The target is 3-hydroxyacyl-[acyl-carrier-protein] dehydratase from Eubacteriales.

Target sequence: MLNKEQIMEILPHRPPMLLVDEILEMDEEHAVGTLHLTGDEFFFQGHFPGNPIMPAVFRLEALAQVGGVALLSIPEFKGKTAVYTGIDKAKFRAMAKPGDTLRLEVRFVKRRGPMAVAEGVAWVGDQKAAEAEIKCMVIMD

Starting nanobody, numbered sequentially along the chain: EVQLVESGGGLVQAGGSLRLSCVASGIDFSLNVIAWYRQPPGNERDWVATIWSGREQRADSVKGRFTVSRDNAKNTLYLQMNSLEPEDTATYYCWDINNEIWGQGTLVTVSS

Computed backbone of the complex, before any changes:
Amino acid sequence: MLNKEQIMEILPHRPPMLLVDEILEMDEEHAVGTLHLTGDEFFFQGHFPGNPIMPAVFRLEALAQVGGVALLSIPEFKGKTAVYTGIDKAKFRAMAKPGDTLRLEVRFVKRRGPMAVAEGVAWVGDQKAAEAEIKCMVIMD
Amino acid sequence: EVQLVESGGGLVQAGGSLRLSCVASGIDFSLNVIAWYRQPPGNERDWVATIWSGREQRADSVKGRFTVSRDNAKNTLYLQMNSLEPEDTATYYCWDINNEIWGQGTLVTVSS
């Protein structure tokens, strides 16, 4: 549904920090995106020599970027920046490695004006490479 | 038990001022983001103001008239409301996004 160029029209993120490759589906309540890991991503440098593993925190960041596309697509919030206000209940049940594709599923549990609570799950195949509750706000100034 | 208690509401004439307080208990207030909302009669709760990282975030409708501040030593969030208009009539609530809880609200009535 959205490619990387279209995502950059919505998100302020740019390479190398723009992680999401595409948005497959999106509405006001949820979004699904993908990230294919080539092994050339900056976060594999030094993590770990001879054993590349995507750092867990970047799996959470990828989820937040997917949610950010949906949130910042709302006309009221277009062109603004979303920031974290908290991350709760983060769990990591599988690794993500070069050659893996993450399916990034985000569902908004609460949206109260510029403040939002979302549930995110990052899948590698049938395994949860990350899940968390992500809390954020849109900077309205 | 985590609680938020609003106070300072009342009846005020247009052009007047009120200061609302939201006192938190059972949490480390300094670590949480708590915001003011208001519910006009017969309407949904609308976001009013948040203070985050030392910076005020306010709805366009209240910029220049309302200011938000916090005193972490007193576990208190404040809303200073100046130049009140009848359209500001609402029950005012605070909401803690980190604990996902509301206070019970304080009623503000602005008479013309």
């Amino acid at each position: 549904m959205l490619n990387k160029e279209q995502i950059m029209e919505i998100l302020p993120h740019r390479p190398p920090m723009l992680l999401v490759d595409e948005i497959l589906e999106m509405d006001e309540e949820h979004a699904v995106g993908t990230l294919h890991l080539t092994g050339d991503e900056f976060f594999f440098q030094g993590h770990f020599p001879g054993n590349p593993i995507m750092p867990a925190v970047f799996r959470l960041e990828a989820l937040a970027q997917v949610g950010g596309v949906a949130l910042l697509s709302i006309p009221e919030f277009k062109g603004k920046t979303a920031v974290y206000t908290g991350i709760d209940k983060a769990k990591f049940r599988a690794m993500a490695k070069p050659g893996d594709t993450l399916r990034l599923e985000v569902r908004f549990v609460k949206r109260r004006g510029p403040m939002a609570v979302a549930e995110g799950v990052a899948w590698v195949g049938d395994q949860k490479a990350a899940e968390a509750e992500i809390k954020c706000m849109v900077i309205m100034d | 038990e985590v609680q938020l208690v609003e106070s300072g509401g009342g009846l005020v004439q247009a052009g007047g001022s009120l200061r609302l307080s939201c006192v938190a208990s059972g949490i480390d207030f300094s670590l949480n983001v708590i915001a003011w909302y208001r519910q006009p009669p017969g309407n949904e709760r609308d976001w009013v103001a948040t203070i985050w990282s030392g910076r005020e975030q306010r709805a366009d409708s209240v910029k220049g008239r309302f200011t938000v501040s916090r005193d972490n030593a007193k576990n208190t969030l404040y809303l200073q409301m100046n130049s009140l208009e009848p359209e500001d009539t609402a029950t005012y609530y605070c909401w803690d996004i980190n604990n996902e809880i509301w206070g019970q609200g304080t009623l503000v009535t602005v008479s013309s």

Every structure and outcome here reflects a computed view of the interface, not a lab measurement.

## Mutant 1

Relative to the starting parent sequence, p.Trp52Val + p.Trp95Leu + p.Ile97Arg makes the predicted interaction weaker. In CDR2, Val52 keeps target Met137 but loses target Val83, while Leu95 in CDR3 only grazes target Arg112. Arg97 gains backbone hydrogen bonds but gives up target Val117 and Lys135. The lost packing probably outweighs those bonds.

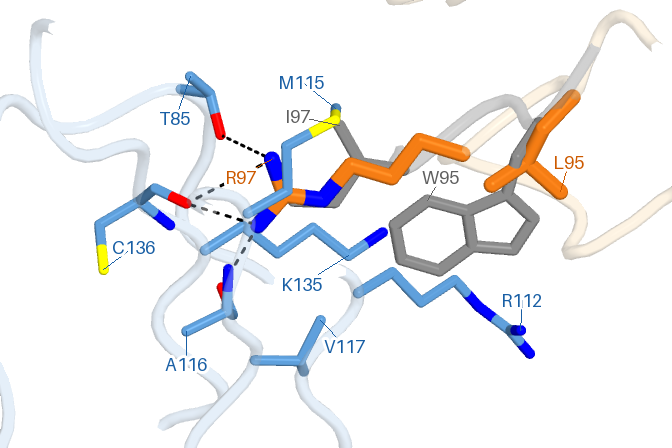
p.Ile97Arg + p.Trp95Leu, with old side chains gray, new ones orange, and target residues including Arg112, Met115 and Lys135 blue. In every panel, a dashed line is a polar contact in that particular model; some don't hold up in repeat predictions, and the text doesn't count them.

## Mutant 2

p.Trp95Tyr + p.Ile97Met + p.Asn98Pro leaves the binder's modelled hold much looser. No reliable pose emerges, so contacts cannot explain it. Asn98 in the parent forms a backbone hydrogen bond with target Lys135, which proline, rigid and lacking an amide hydrogen, might disrupt.

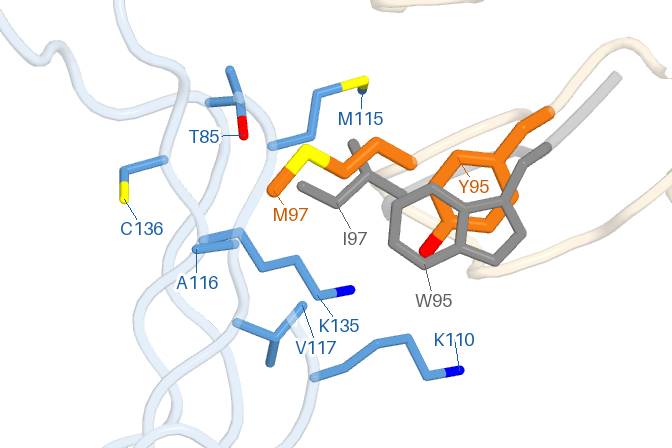
p.Ile97Met + p.Trp95Tyr with target Lys110, Met115 and Lys135.

## Mutant 3

p.Ala35Asn + p.Arg55Pro + p.Ile97Thr seems to diminish predicted affinity sharply. Ala35 in CDR1 and Ile97 both rest against target Met115, which their polar replacements hardly reach. Pro55 loses a marginal contact with target Asp141. The methionine patch may prefer nonpolar partners.

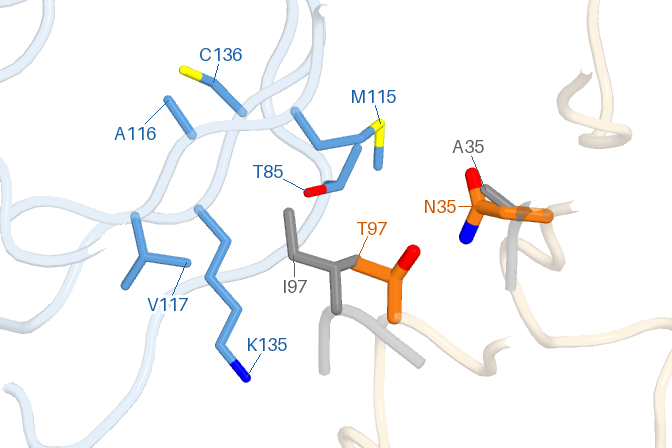
p.Ile97Thr + p.Ala35Asn near target Thr85, Met115 and Lys135.

## Mutant 4

The p.Glu56Lys + p.Ile97Leu pair severely compromises computed affinity. Binder position 56 only brushes target Asp141 with either charge. Leu97 picks up target Thr85 but loses target Val117 and the backbone bond to target Lys135, and binder Gln57 and Asn98 also shed hydrogen bonds. Shape may matter here as much as hydrophobicity.

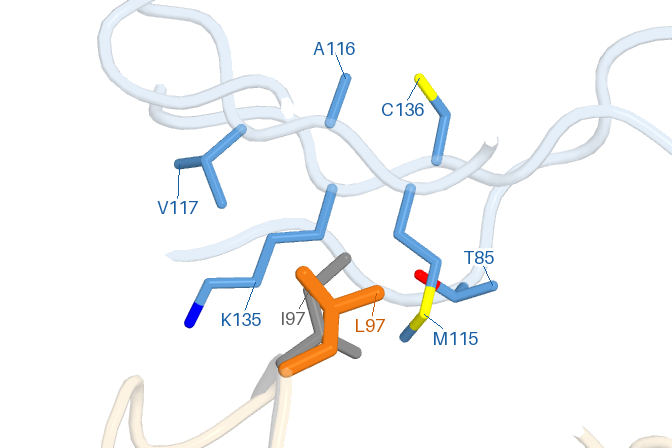
p.Ile97Leu among target Thr85, Met115, Val117 and Lys135.

## Mutant 5

Against the still unchanged parent sequence, p.Arg55Leu + p.Gln57Asn weakens the predicted interaction. In CDR2, Leu55 settles against target Ile139, while Asn57 adds a bond to the target Val138 backbone and loses target Met137. These contacts don't explain the decline, though removing a positive charge near target Asp141 could contribute.

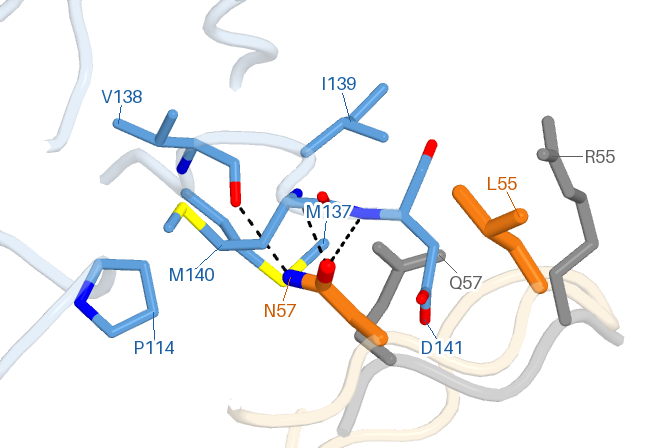
p.Gln57Asn + p.Arg55Leu beside target Met137 through Asp141.

## Mutant 6

p.Gln57Asn + p.Glu100Asp leaves the modelled hold tighter and becomes the parent sequence. Asn57 keeps glutamine's bonds to the target backbone at Met140 and Asp141, adds target Val138, and this time retains target Met137. In CDR3, Asp100 bridges to target Lys110 and Arg112 instead of Lys110 and Lys135, and escapes the like charge of target Glu133.

Since Asn57 also appears in mutant 5, the difference likely comes from Asp100, from keeping Arg55, or both.

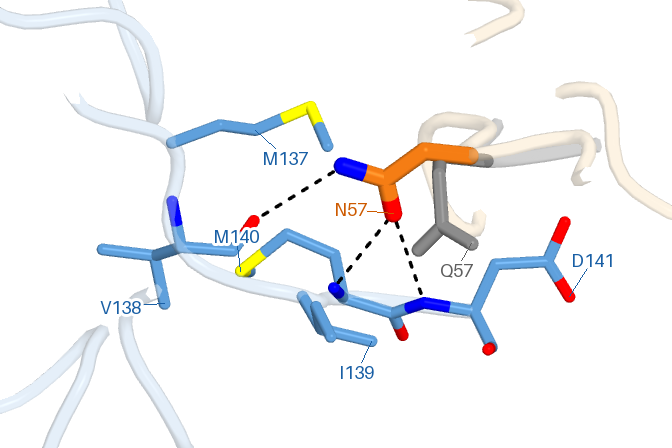
p.Gln57Asn alongside target Val138, Met140 and Asp141.

## Mutant 7

p.Val33Phe + p.Glu56Asp + p.Asp100Gln appears to reduce predicted affinity greatly. Phe33 in CDR1 extends its packing to target Met115 and Met137, while binder Thr50 loses both. Asp56 stays peripheral. Neutral Gln100 hydrogen-bonds to target Lys110 but cannot keep aspartate's salt bridges, a plausible cost beside this basic patch.

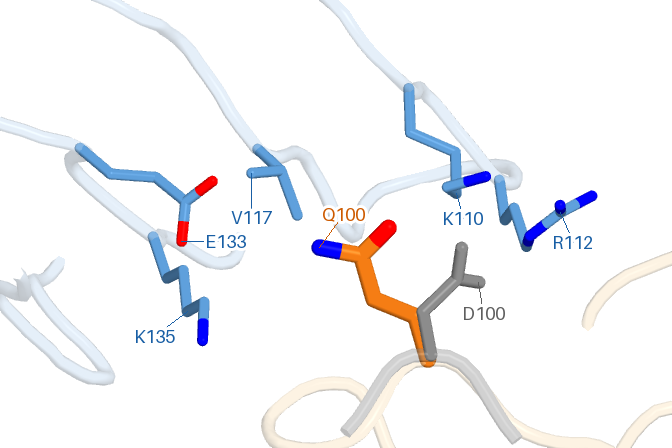
p.Asp100Gln with target Lys110 and Arg112.

## Mutant 8

The p.Arg55Val + p.Trp95Tyr + p.Asn98Asp combination compromises expected affinity. Val55 drops arginine's bond to the target Asp141 backbone. Tyr95 hydrogen-bonds to target Arg112 and Asp98 pairs with target Lys135, but target Lys110 loses both its tryptophan packing and its salt bridge to binder Asp100. The new polar contacts apparently don't cover the losses.

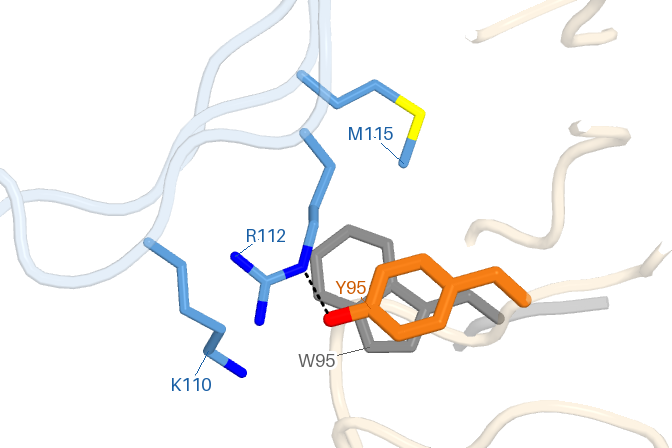
p.Trp95Tyr near target Lys110, Arg112 and Met115.

## Mutant 9

Relative to the parent sequence, p.Trp52Phe + p.Ile97Phe + p.Asn98Tyr makes the predicted interaction stronger, and all three mutations carry forward. Phe52 gives up target Val83 but keeps the target's Thr85 and Met137. Phe97 adds target Thr85, Ala116 and Cys136 to isoleucine's contacts. Where Asn98 only skims target Lys135, Tyr98 lies against it and bonds to the target Thr85 backbone.

Aromatic rings probably cover these strands more fully, though no single mutation can be credited.

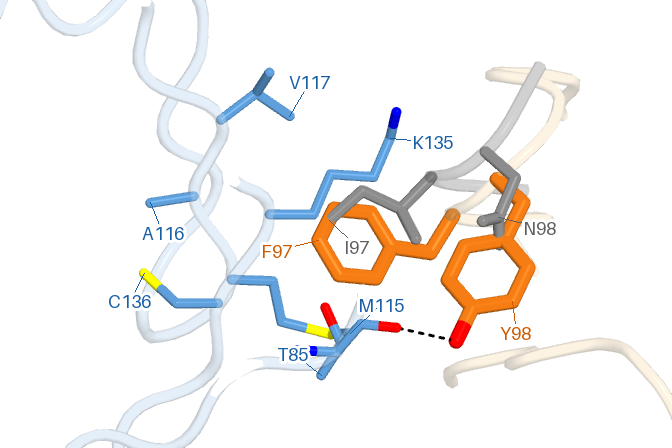
p.Ile97Phe + p.Asn98Tyr with target Thr85, Met115 and Lys135.

## Mutant 10

p.Ala35Gly + p.Glu56Asp + p.Arg58Met leaves the computed grip far looser. Binder positions 35 and 56 have little target contact before or after. Arg58 in CDR2, however, holds target Asp141 through a salt bridge and a backbone hydrogen bond, whereas Met58 merely grazes target Met140. Losing that anchor is the likeliest cause.

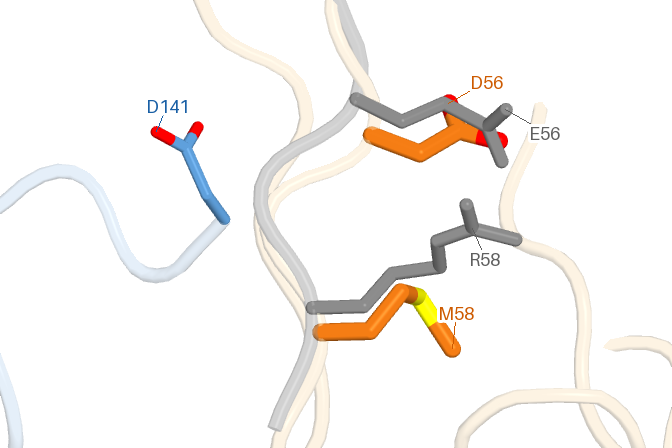
p.Arg58Met + p.Glu56Asp beside target Asp141.

## Mutant 11

p.Phe52Tyr + p.Asn57Gln + p.Arg58Tyr seems to diminish modelled affinity substantially. Tyr52 gains a bond to the target Tyr84 backbone, but the longer Gln57 loses those to target Val138 and Asp141, and Tyr58 makes no lasting contact. Binder framework residue Lys63 also lets go, suggesting that the target's terminal loop is poorly held.

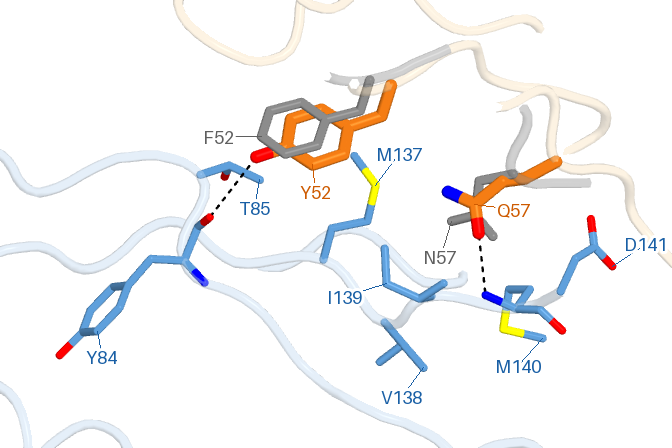
p.Asn57Gln + p.Phe52Tyr with target Tyr84, Met137 and Met140.

## Mutant 12

The p.Asn57Arg + p.Asp100Asn pair heavily compromises predicted affinity. Arg57 forms a salt bridge with target Asp141 but forfeits asparagine's bonds to the target backbone. Asn100 still touches target Lys110, without aspartate's salt bridges. The new charge pair seems a poor trade for these losses.

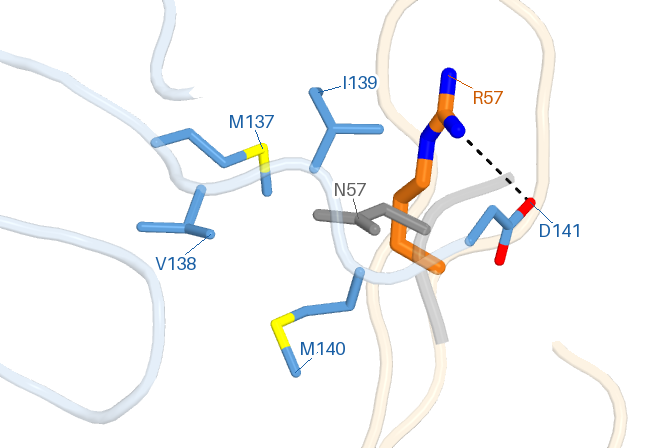
p.Asn57Arg near target Ile139 and Asp141.

## Mutant 13

p.Phe97Met + p.Tyr98Val makes the predicted interaction neither clearly stronger nor weaker, so the parent sequence stays. Met97 keeps target Met115, Ala116 and Lys135. Val98 loses tyrosine's packing but forms a backbone bond to target Lys135, and binder Arg55 bonds to the target Asp141 backbone. These gains may offset the smaller footprint.

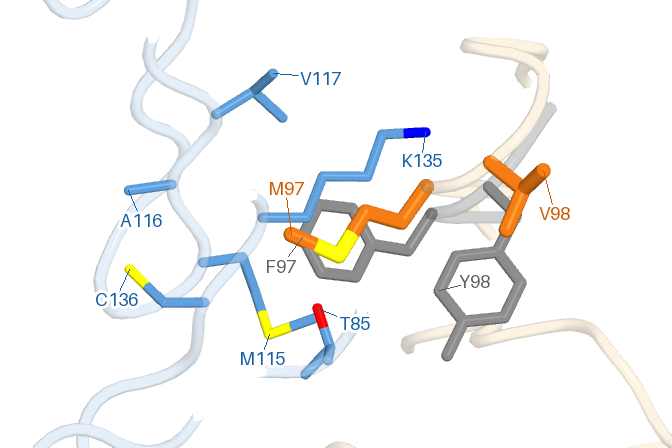
p.Phe97Met + p.Tyr98Val among target Met115, Ala116 and Lys135.

## Mutant 14

p.Phe29Val + p.Glu56Leu + p.Phe97Met leaves the modelled hold tighter and becomes the parent sequence. Met97 retains target Thr85, Met115 and Lys135, covering less than phenylalanine. CDR1 position 29 stays off the interface, and Leu56, like glutamate, only brushes target Asp141. The contacts don't explain the gain, although removing a negative charge near that aspartate might help.

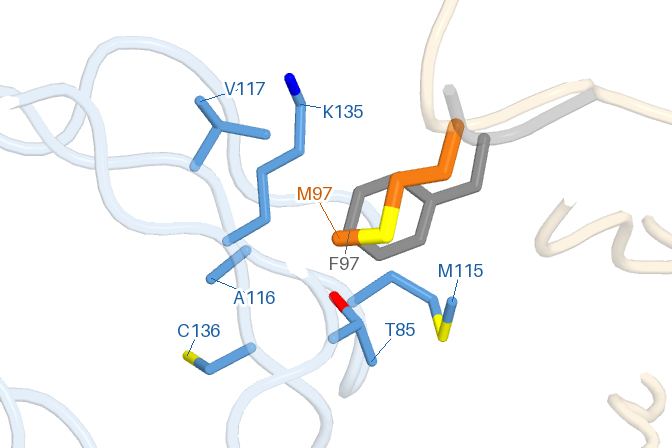
p.Phe97Met with target Thr85, Met115 and Lys135.

## Mutant 15

p.Asn57Thr + p.Arg58Tyr + p.Met97Phe appears to lower computed affinity steeply. Phe97 recovers its broader packing, but Thr57 loses asparagine's bonds to the target backbone, and Tyr58 loses the salt bridge to target Asp141. Extra CDR3 contact seemingly cannot rescue a disengaged CDR2.

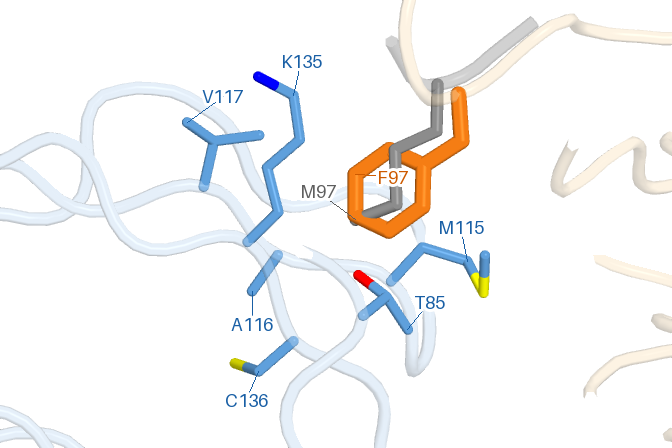
p.Met97Phe near target Met115, Val117 and Cys136.

## Mutant 16

The p.Thr50Pro + p.Leu56Pro + p.Asn57Glu combination badly compromises predicted affinity. Pro50 loses target Met115, and Pro56 remains marginal. Glu57 keeps a backbone bond to target Asp141 but brings a like charge close, while binder Arg58 loses that aspartate altogether. Repulsion and proline distortion of CDR2 are both plausible.

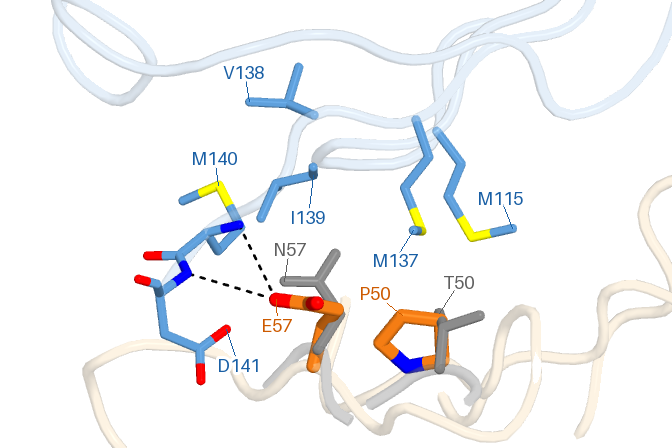
p.Asn57Glu + p.Thr50Pro with target Met115, Met137 and Asp141.

## What this target wants

The best design is mutant 14, predicted to bind far better than the start, with a confidently modelled interface. It carries p.Phe29Val + p.Trp52Phe + p.Glu56Leu + p.Gln57Asn + p.Ile97Met + p.Asn98Tyr + p.Glu100Asp.

Final sequence: EVQLVESGGGLVQAGGSLRLSCVASGIDVSLNVIAWYRQPPGNERDWVATIFSGRLNRADSVKGRFTVSRDNAKNTLYLQMNSLEPEDTATYYCWDMYNDIWGQGTLVTVSS

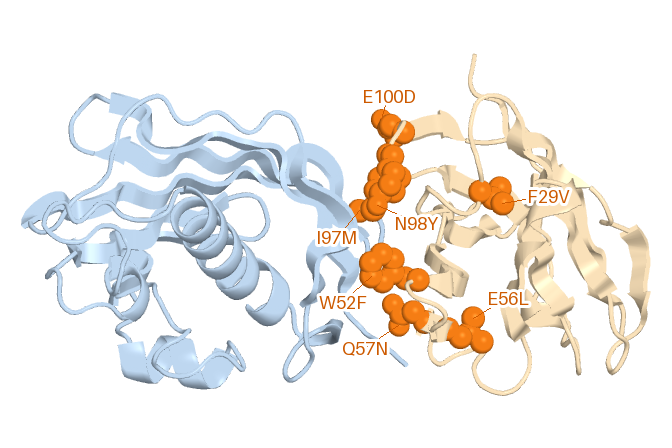
The final complex, with the target pale blue, the binder pale orange, and side chains that differ from the start as orange spheres.

The predictions favor a CDR2 that holds the end of the target chain, with the short amide of Asn57 bonding to its backbone and Arg58 pairing with target Asp141. Over target Thr85, Met115, Lys135 and Met137, they favor nonpolar and aromatic surface: Phe52, methionine or phenylalanine at 97, and Tyr98. Target Lys110 and Arg112 suit an acidic Asp100, with binder Tyr37, Trp95 and Trp102 packed around the arginine.

They disfavor replacing Asn57 or Arg58, neutralizing Asp100, shrinking Trp95, removing Arg55, putting polar residues at 97, or adding prolines to these loops. Each of those mutations comes bundled with others, so treat them as trends rather than isolated effects.